# Interface mutations in an antibody Fv directed at an Aha1-like domain

The target is the Activator of Hsp90 ATPase homologue 1/2-like C-terminal domain-containing protein from Plasmodiidae.

Target sequence: MSFTIEEEYYVPPEVLFNAFTDAYTLTRLSRGSPAETDAKVGGKFSLFAGSVYGEFVEIEKPKKIFQKWRFRDWCEDDYSTVTLEFRAVKENHTLLKLTQESIPSKNKFDEGGVLERCRNGWTENLLHNIEVILGYPKKK

Starting Fv, with heavy (HC) and light (LC) chains each numbered sequentially: VH: QVQLVESGAEVKKPGSSVKVSCKASGGNFSKSIFSWVRQAPGRGLEWMGRFDPYNGIANYAQNFPGRVTITADKSTSTVYMELRSLTSDDTAVYYCARETLYLAMDVWGQGTMVTVSS VL: AIRMTQSPSTLSASVGDRVTITCRASQTIRNALAWYQQKPGKAPKLLIYDATKLQSGVPSRFSGSGSGTEFTLTISSLQPDDFATYYCQQSYDATSYTFGQGTRLEIK

Structure prediction before any mutation:
Amino acid sequence: MSFTIEEEYYVPPEVLFNAFTDAYTLTRLSRGSPAETDAKVGGKFSLFAGSVYGEFVEIEKPKKIFQKWRFRDWCEDDYSTVTLEFRAVKENHTLLKLTQESIPSKNKFDEGGVLERCRNGWTENLLHNIEVILGYPKKK
Amino acid sequence: QVQLVESGAEVKKPGSSVKVSCKASGGNFSKSIFSWVRQAPGRGLEWMGRFDPYNGIANYAQNFPGRVTITADKSTSTVYMELRSLTSDDTAVYYCARETLYLAMDVWGQGTMVTVSS
Amino acid sequence: AIRMTQSPSTLSASVGDRVTITCRASQTIRNALAWYQQKPGKAPKLLIYDATKLQSGVPSRFSGSGSGTEFTLTISSLQPDDFATYYCQQSYDATSYTFGQGTRLEIK
């Protein structure tokens, strides 16, 4: 299963890109839940005190991040991929395209709704909080 | 508007435990994060720990190893702090506080005096 | 843990004075600093968050500056209500918040 989200922020691509690779900024976006990140190819990351974790597969600063991504409660070998693309649409305007693919239909407790949990987690927690907490205005 | 009301003052003996409650009203309890901060008489502020009722995650100051537990009851909008193995050095006012989105503490309880004496 | 050191420990000043209080972190905390005012027998009151941003309801004579490891709280024209103890607090590490030791501002 997969989905795509597009959002436009009124900041340069590098500013928006850094929000997804900086452990302090990610911790702020999660309202103090610890984040760790080693933003290099093969580097590991974790979000929400380890509830989400994965590995960077590709990084092209400030344009693209491609990562393996999972919730802790997924079956042991289940990984999704997340692609973040940061395209300058004009000065101080960045289009973020987020694509998550290979999402399992159920977690290790045989619970469904996994895609919606991922999508809502991105929209309600991280993408919304970029505007609210970091102050980067978002196109409505 | 958000208010935090703490439980009343307590007198405890060394070796016992104390559990202070902090009832929140106004605002959204499940989306708020709470800290506990204490202050010994004539001394500065000492952070003890924080708790996020949404995900159930707590963090504790390392100077209270294994002695502090922070919990919450969503149904009553109440946060609790339990301090175990009390000594006279634990005599202090205990504050609960709500964190802002910017990880500062903008609303504080009135403080709970805990006196530890033999 | 990130250590926060305030200076001076005690400051005497007169009404109308410009007052500055300094807070130093043992490592960079970027802008993750708050300032609090506390009067005897009362809970602390938030003044400044994110190093420079004024909390709602706080008089504009209070201002914060700095980033990284050095921060200042400034009161541009001291008022009688401002005699209190002031604390800085880092939130860079949300698993281990720390306060400065406090600065007591006394009437001269």

All structures and binding effects described here are computed predictions, not measurements.

## Step 1

The first change is HC N28T/L103G with LC R30K, and the predicted hold on the target is much looser. In the starting design, HC Leu103 in CDR-H3 rests on target Gly32, while LC Arg30 in CDR-L1 forms a salt bridge with target Asp22 and lies against Tyr24. HC Asn28 has no steady contact. Lysine keeps the charge, but glycine removes a whole side chain. The variant cannot be placed reliably, so the cause remains open.

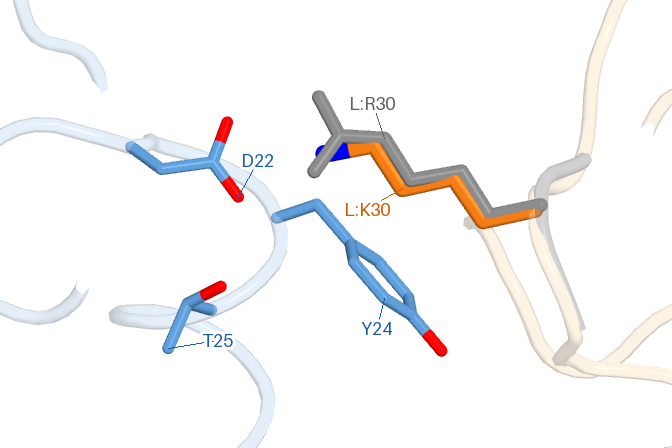
LC R30K near target Asp22, Tyr24 and Thr25, overlaid on the earlier pose, with the old side chain gray, the new one orange and target residues blue. Here and below, any dashes link polar atoms that lie close in one sampled model; the text counts only contacts that most of the models share.

## Step 2

The HC D52T/L101V/Y102F variant has a lower predicted affinity than the incumbent, which is still the starting design. In CDR-H3, HC Val101 keeps leucine's contact with target Arg31 and adds Ile133, which HC Phe102 also meets. HC position 52 has no steady contact either way. HC Ile57 gains target Ala49, but the hydrogen bond from LC Asn31 to target Tyr24 disappears. The extra nonpolar contact is apparently not enough.

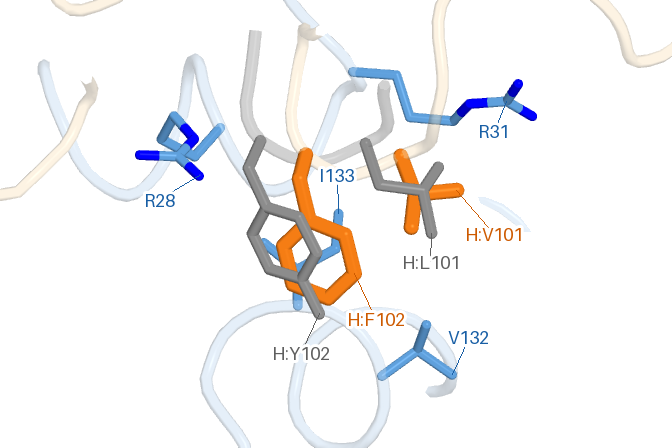
HC L101V/Y102F beside target Arg28, Arg31, Val132 and Ile133.

## Step 3

The binder bearing HC L101S/L103F is predicted to underperform the incumbent. The Fv adopts a different pose, in which HC Ser101 makes a backbone hydrogen bond with target Gly32 and HC Phe103 lies against target Arg28, Arg31 and Ile133. Exchanging two leucines for a small polar residue and a large ring may spoil the original fit of CDR-H3.

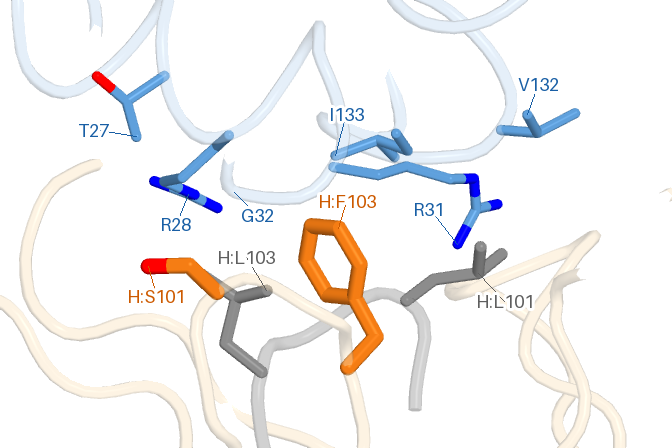
HC L101S/L103F with target Arg28, Arg31, Gly32 and Ile133.

## Step 4

The computed binding call for HC I33D/R50L with LC A32L is a large loss. In the incumbent, HC Arg50 in CDR-H2 hydrogen-bonds to the backbone of target Arg31 and Gly32, which a leucine side chain cannot do. HC Ile33 leans on target Arg31 and LC Ala32 on target Tyr24, so charge and bulk also enter two nonpolar contacts. No dependable pose emerges to distinguish these effects.

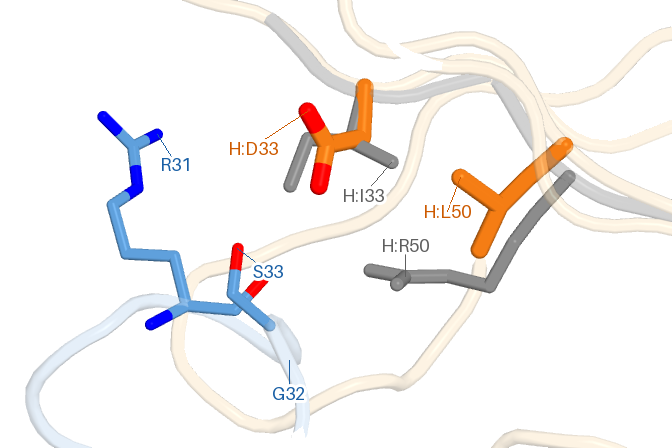
HC I33D/R50L near target Arg31, Gly32 and Ser33, overlaid on the earlier pose.

## Step 5

In the model, HC R50D with LC Y92F appears to compromise binding severely. The variant again lacks a reliable pose. LC Phe92 in CDR-L3 retains the ring that lay against target Tyr24, whereas aspartate at HC position 50 is short, negative and unable to donate hydrogen bonds to backbone carbonyls. Loss of the arginine is the likelier cause, though it is not isolated.

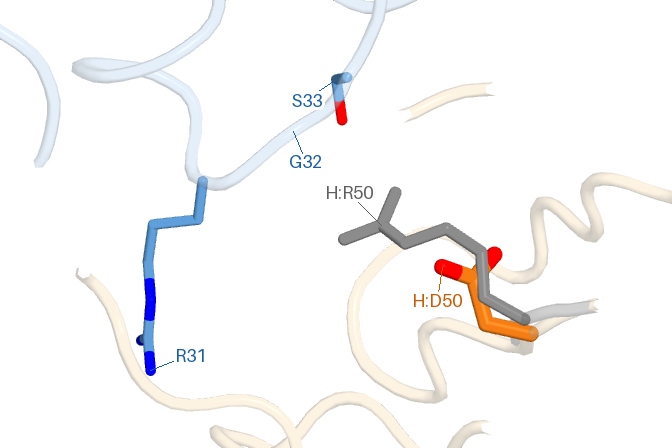
HC R50D near target Arg31, Gly32 and Ser33, overlaid on the earlier pose.

## Step 6

With the change HC I33V/Y102H/A104T, the predicted hold is tighter. HC Tyr102 only grazed target Arg28, Val132 and Ile133; the smaller histidine, whose ring nitrogen can accept a hydrogen bond, now bonds to Arg28. HC Val33 recedes from target Arg31, and HC Thr104, like the alanine before it, has no steady contact. Elsewhere, HC Asp52 forms a salt bridge with target Arg31 and HC Ile57 meets target Ala49, while LC Asn31 loses its hydrogen bond. The histidine is a plausible contributor, and all three mutations pass into the new incumbent.

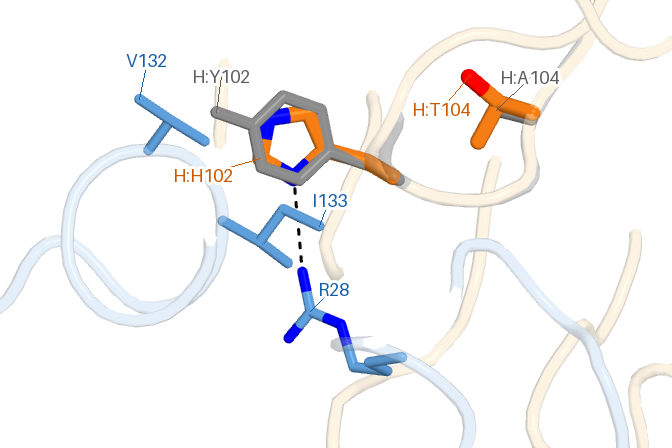
HC Y102H/A104T beside target Arg28, Val132 and Ile133.

## Step 7

The modelled affinity of HC N28T/Y54L/L103N is far lower than the incumbent's. No trustworthy pose is found. Of the residues replaced, only HC Leu103 was well engaged, covering target Arg31 and Gly32; HC Tyr54 in CDR-H2 merely brushed target Arg31 and Asn125, and HC Asn28 had no steady partner. A polar amide probably substitutes poorly for leucine's nonpolar surface.

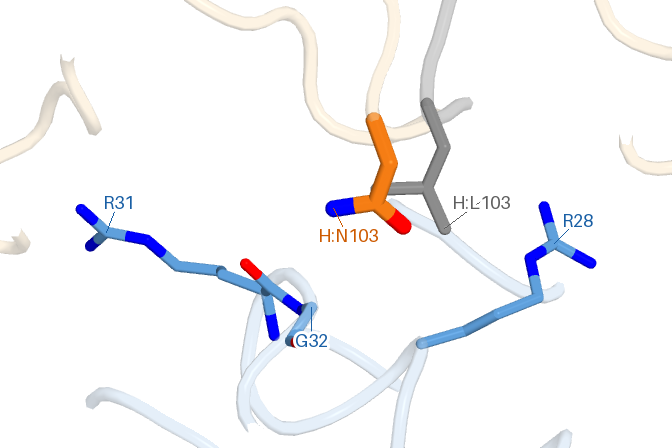
HC L103N with target Arg28, Arg31 and Gly32.

## Step 8

The binder carrying HC Y54L and LC S91Y/Y97W is predicted to outperform the incumbent. The new residues' own contacts do not explain this: HC Leu54 remains marginal, LC Tyr91 only skims target Tyr24 and Arg28, and LC Trp97 has no steady contact. The larger CDR-L3 rings may act indirectly. HC Leu103 now reaches target Arg28, and HC Asn59 engages target Gly32 and Pro34, although LC Ala94 leaves Gly32. All three mutations are kept, and the tolerance of Y54L here strengthens the suspicion of L103N in step 7.

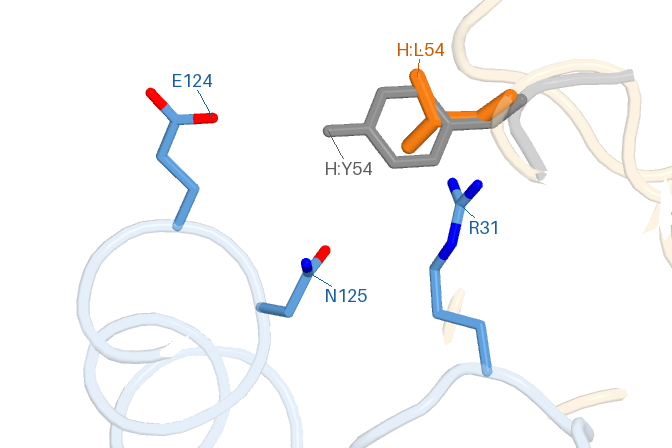
HC Y54L near target Arg31, Glu124 and Asn125.

## Step 9

For HC K31R/N59V, the computed binding call is a gain. HC Arg31 in CDR-H1 preserves lysine's backbone hydrogen bond to the target's own Arg31. HC Val59 in CDR-H2 gives up asparagine's hydrogen bond to target Gly32 but stays against Pro34, whose nonpolar ring may suit valine better. The HC Asp52 salt bridge is also lost, so the gain comes without added polar bonds. This variant becomes the incumbent.

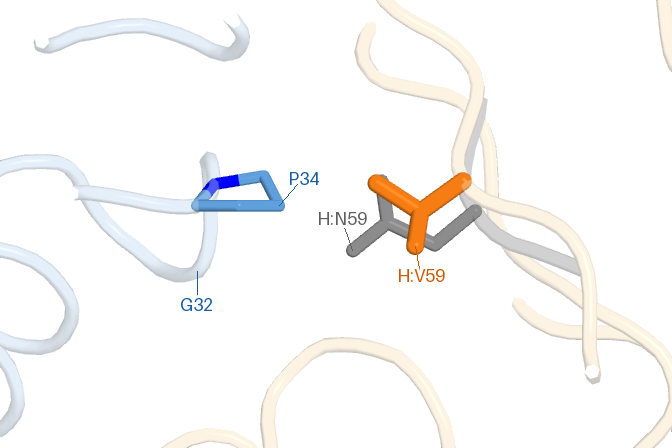
HC N59V beside target Gly32 and Pro34.

## Step 10

According to the prediction, HC V33W with LC D50Y compromises binding. LC Asp50 in CDR-L2 had formed a salt bridge with target Arg28. In the variant's altered pose, LC Tyr50 instead lies against target Arg31 and hydrogen-bonds to its backbone, while HC Trp33 meets target Arg28, Ile133 and Leu134. Either the lost charge pair or the added bulk could drive the rearrangement.

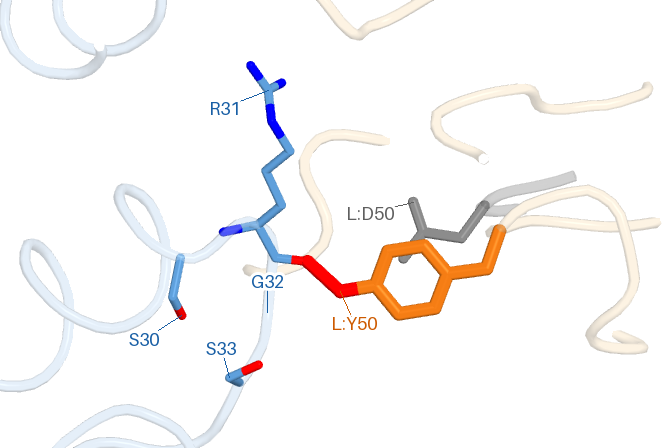
LC D50Y near target Ser30, Arg31, Gly32 and Ser33, with the old binder overlaid on the new pose.

## Step 11

The next change is HC R31M/L101F, and the modelled hold is looser. HC Met31 retains the backbone hydrogen bond, and HC Phe101 keeps contact with target Arg31 while adding Val132. These contacts offer no clear explanation, although valine, serine and phenylalanine at HC position 101 have now each accompanied a predicted loss.

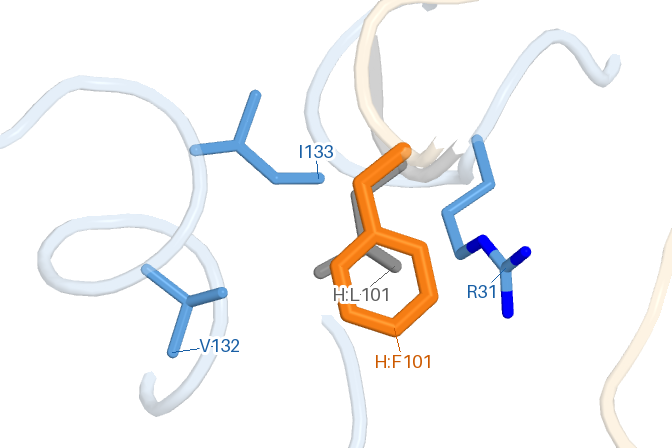
HC L101F with target Arg31, Val132 and Ile133.

## Step 12

The variant HC V59N/L103N with LC R30S has a much lower expected affinity than the incumbent. The pose changes: HC Asn103 hydrogen-bonds to target Arg31 and the Ile133 backbone, and HC Asn59 sits at target Gly135, away from Pro34. LC Ser30 retains neither of arginine's contacts with target Asp22 and Tyr24. The new hydrogen bonds seem not to repay the lost packing and salt bridge.

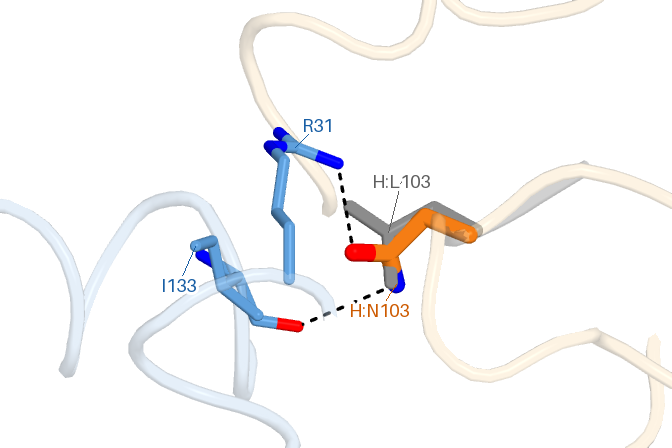
HC L103N near target Arg31 and Ile133, with the old binder overlaid on the new pose.

## Step 13

The binder bearing HC E99I/L103T and LC R30G is predicted to fall far short of the incumbent. Here too the Fv repositions. HC Thr103, shorter and more polar than leucine, only grazes target Arg31 and Ile133. LC Gly30 has no side chain to pair with target Asp22, and HC Ile99 in CDR-H3 loses glutamate's faint contact with target Arg31. Two separate anchors are probably weakened together.

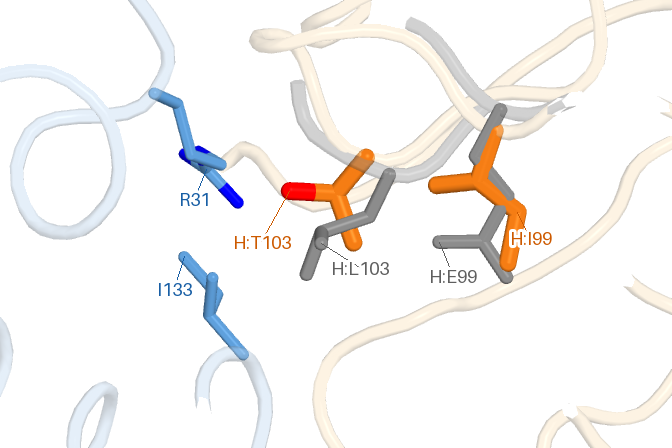
HC E99I/L103T near target Arg31 and Ile133, with the old binder overlaid on the new pose.

## Step 14

The predicted binding call for HC E99L/L103G is a large loss. Neither new residue contacts the target steadily, so leucine's coverage of target Arg28, Arg31 and Gly32 vanishes. HC Leu101 also leaves target Arg31, although HC Val33 and Asp52 engage it. Because LC Arg30 is intact, the result points to the missing HC Leu103 side chain, though removal of the HC Glu99 charge may contribute.

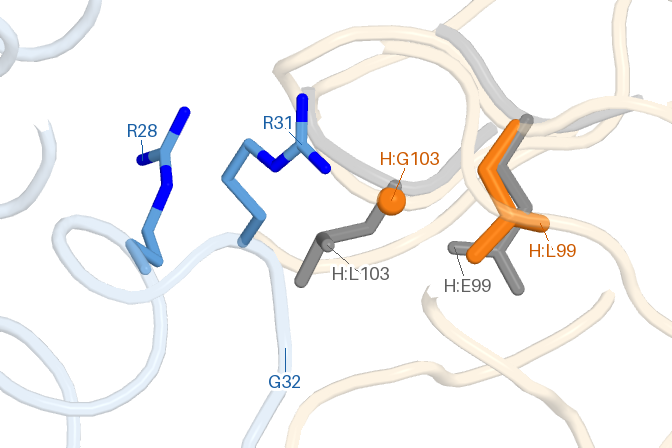
HC E99L/L103G with target Arg28, Arg31 and Gly32.

## Step 15

In the calculation, HC R50F/H102R with LC A94G appears to weaken binding sharply. HC Phe50 still covers target Gly32 but cannot make arginine's backbone hydrogen bonds. HC Arg102 brings a like charge toward target Arg28 and loses histidine's bond to it, while LC Gly94 largely withdraws from target Pro34. Target Arg31 gains HC Val33, Asp52 and Leu54 as partners and loses HC Leu101, an exchange that seemingly fails to compensate.

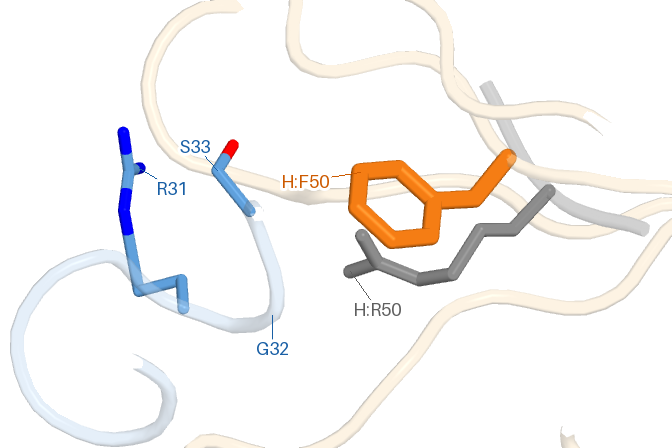
HC R50F beside target Arg31, Gly32 and Ser33.

## Step 16

With HC I57N/H102Y, the predicted hold is much looser. HC Ile57 in CDR-H2 had rested against target Phe48, whereas the polar asparagine only skims that ring and its neighbours. HC Tyr102 keeps contact with target Ile133 but lacks the hydrogen bond to Arg28. The reversion is consistent with a role for histidine in step 6, although the simultaneous loss of nonpolar contact prevents firm attribution.

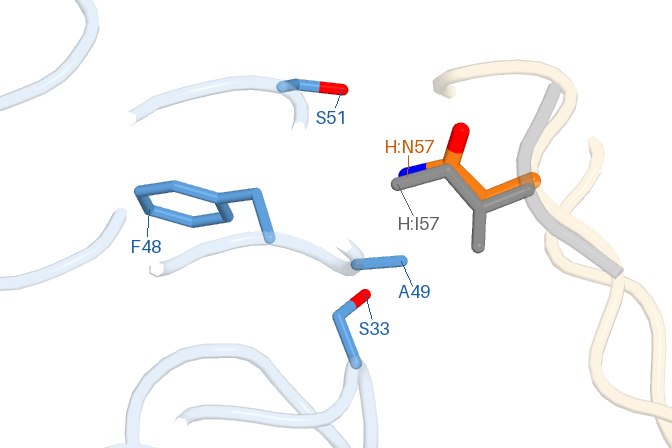
HC I57N near target Ser33, Phe48, Ala49 and Ser51.

## The resulting design and the target's preferences

The best design overall is that of step 9, carrying HC K31R/I33V/Y54L/N59V/Y102H/A104T and LC S91Y/Y97W. It is predicted to bind far better than the starting Fv, through a confidently modelled interface.

Final sequence: VH: QVQLVESGAEVKKPGSSVKVSCKASGGNFSRSVFSWVRQAPGRGLEWMGRFDPLNGIAVYAQNFPGRVTITADKSTSTVYMELRSLTSDDTAVYYCARETLHLTMDVWGQGTMVTVSS VL: AIRMTQSPSTLSASVGDRVTITCRASQTIRNALAWYQQKPGKAPKLLIYDATKLQSGVPSRFSGSGSGTEFTLTISSLQPDDFATYYCQQYYDATSWTFGQGTRLEIK

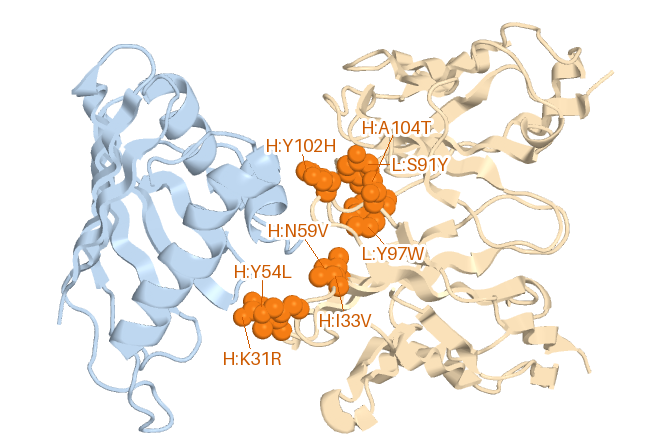
The whole final complex, with the target pale blue, the binder pale orange and side chains that differ from the start as orange spheres.

At the target's Arg31–Pro34 loop, the predictions favor a long hydrogen-bond donor, HC Arg50, for the exposed backbone, with leucines at HC positions 101 and 103 against target Arg31 and, for the latter, Arg28 and Gly32. Compact nonpolar residues, HC Val59 and LC Ala94, suit target Pro34, and HC Ile57 suits target Phe48. The HC Arg31 backbone and HC Asn55 add hydrogen bonds to target Arg31 and Ser33, respectively.

On the helical surface, the favored partners for target Arg28 are a neutral acceptor, HC His102, which also meets target Ile133, and an acidic residue, LC Asp50. Target Tyr24 is enclosed by LC Arg30, Ala32 and Tyr92 and hydrogen-bonded by LC Asn31, while LC Arg30 also supplies a positive charge for target Asp22.

Since mutations were always combined, these assignments are inferences. The predictions argue most strongly against replacing HC Arg50 or putting glycine or a small polar residue at HC position 103. They also discourage larger aromatics in place of the CDR-H3 leucines, and trading the established salt bridges at target Asp22 and Arg28 for new contacts in a different pose.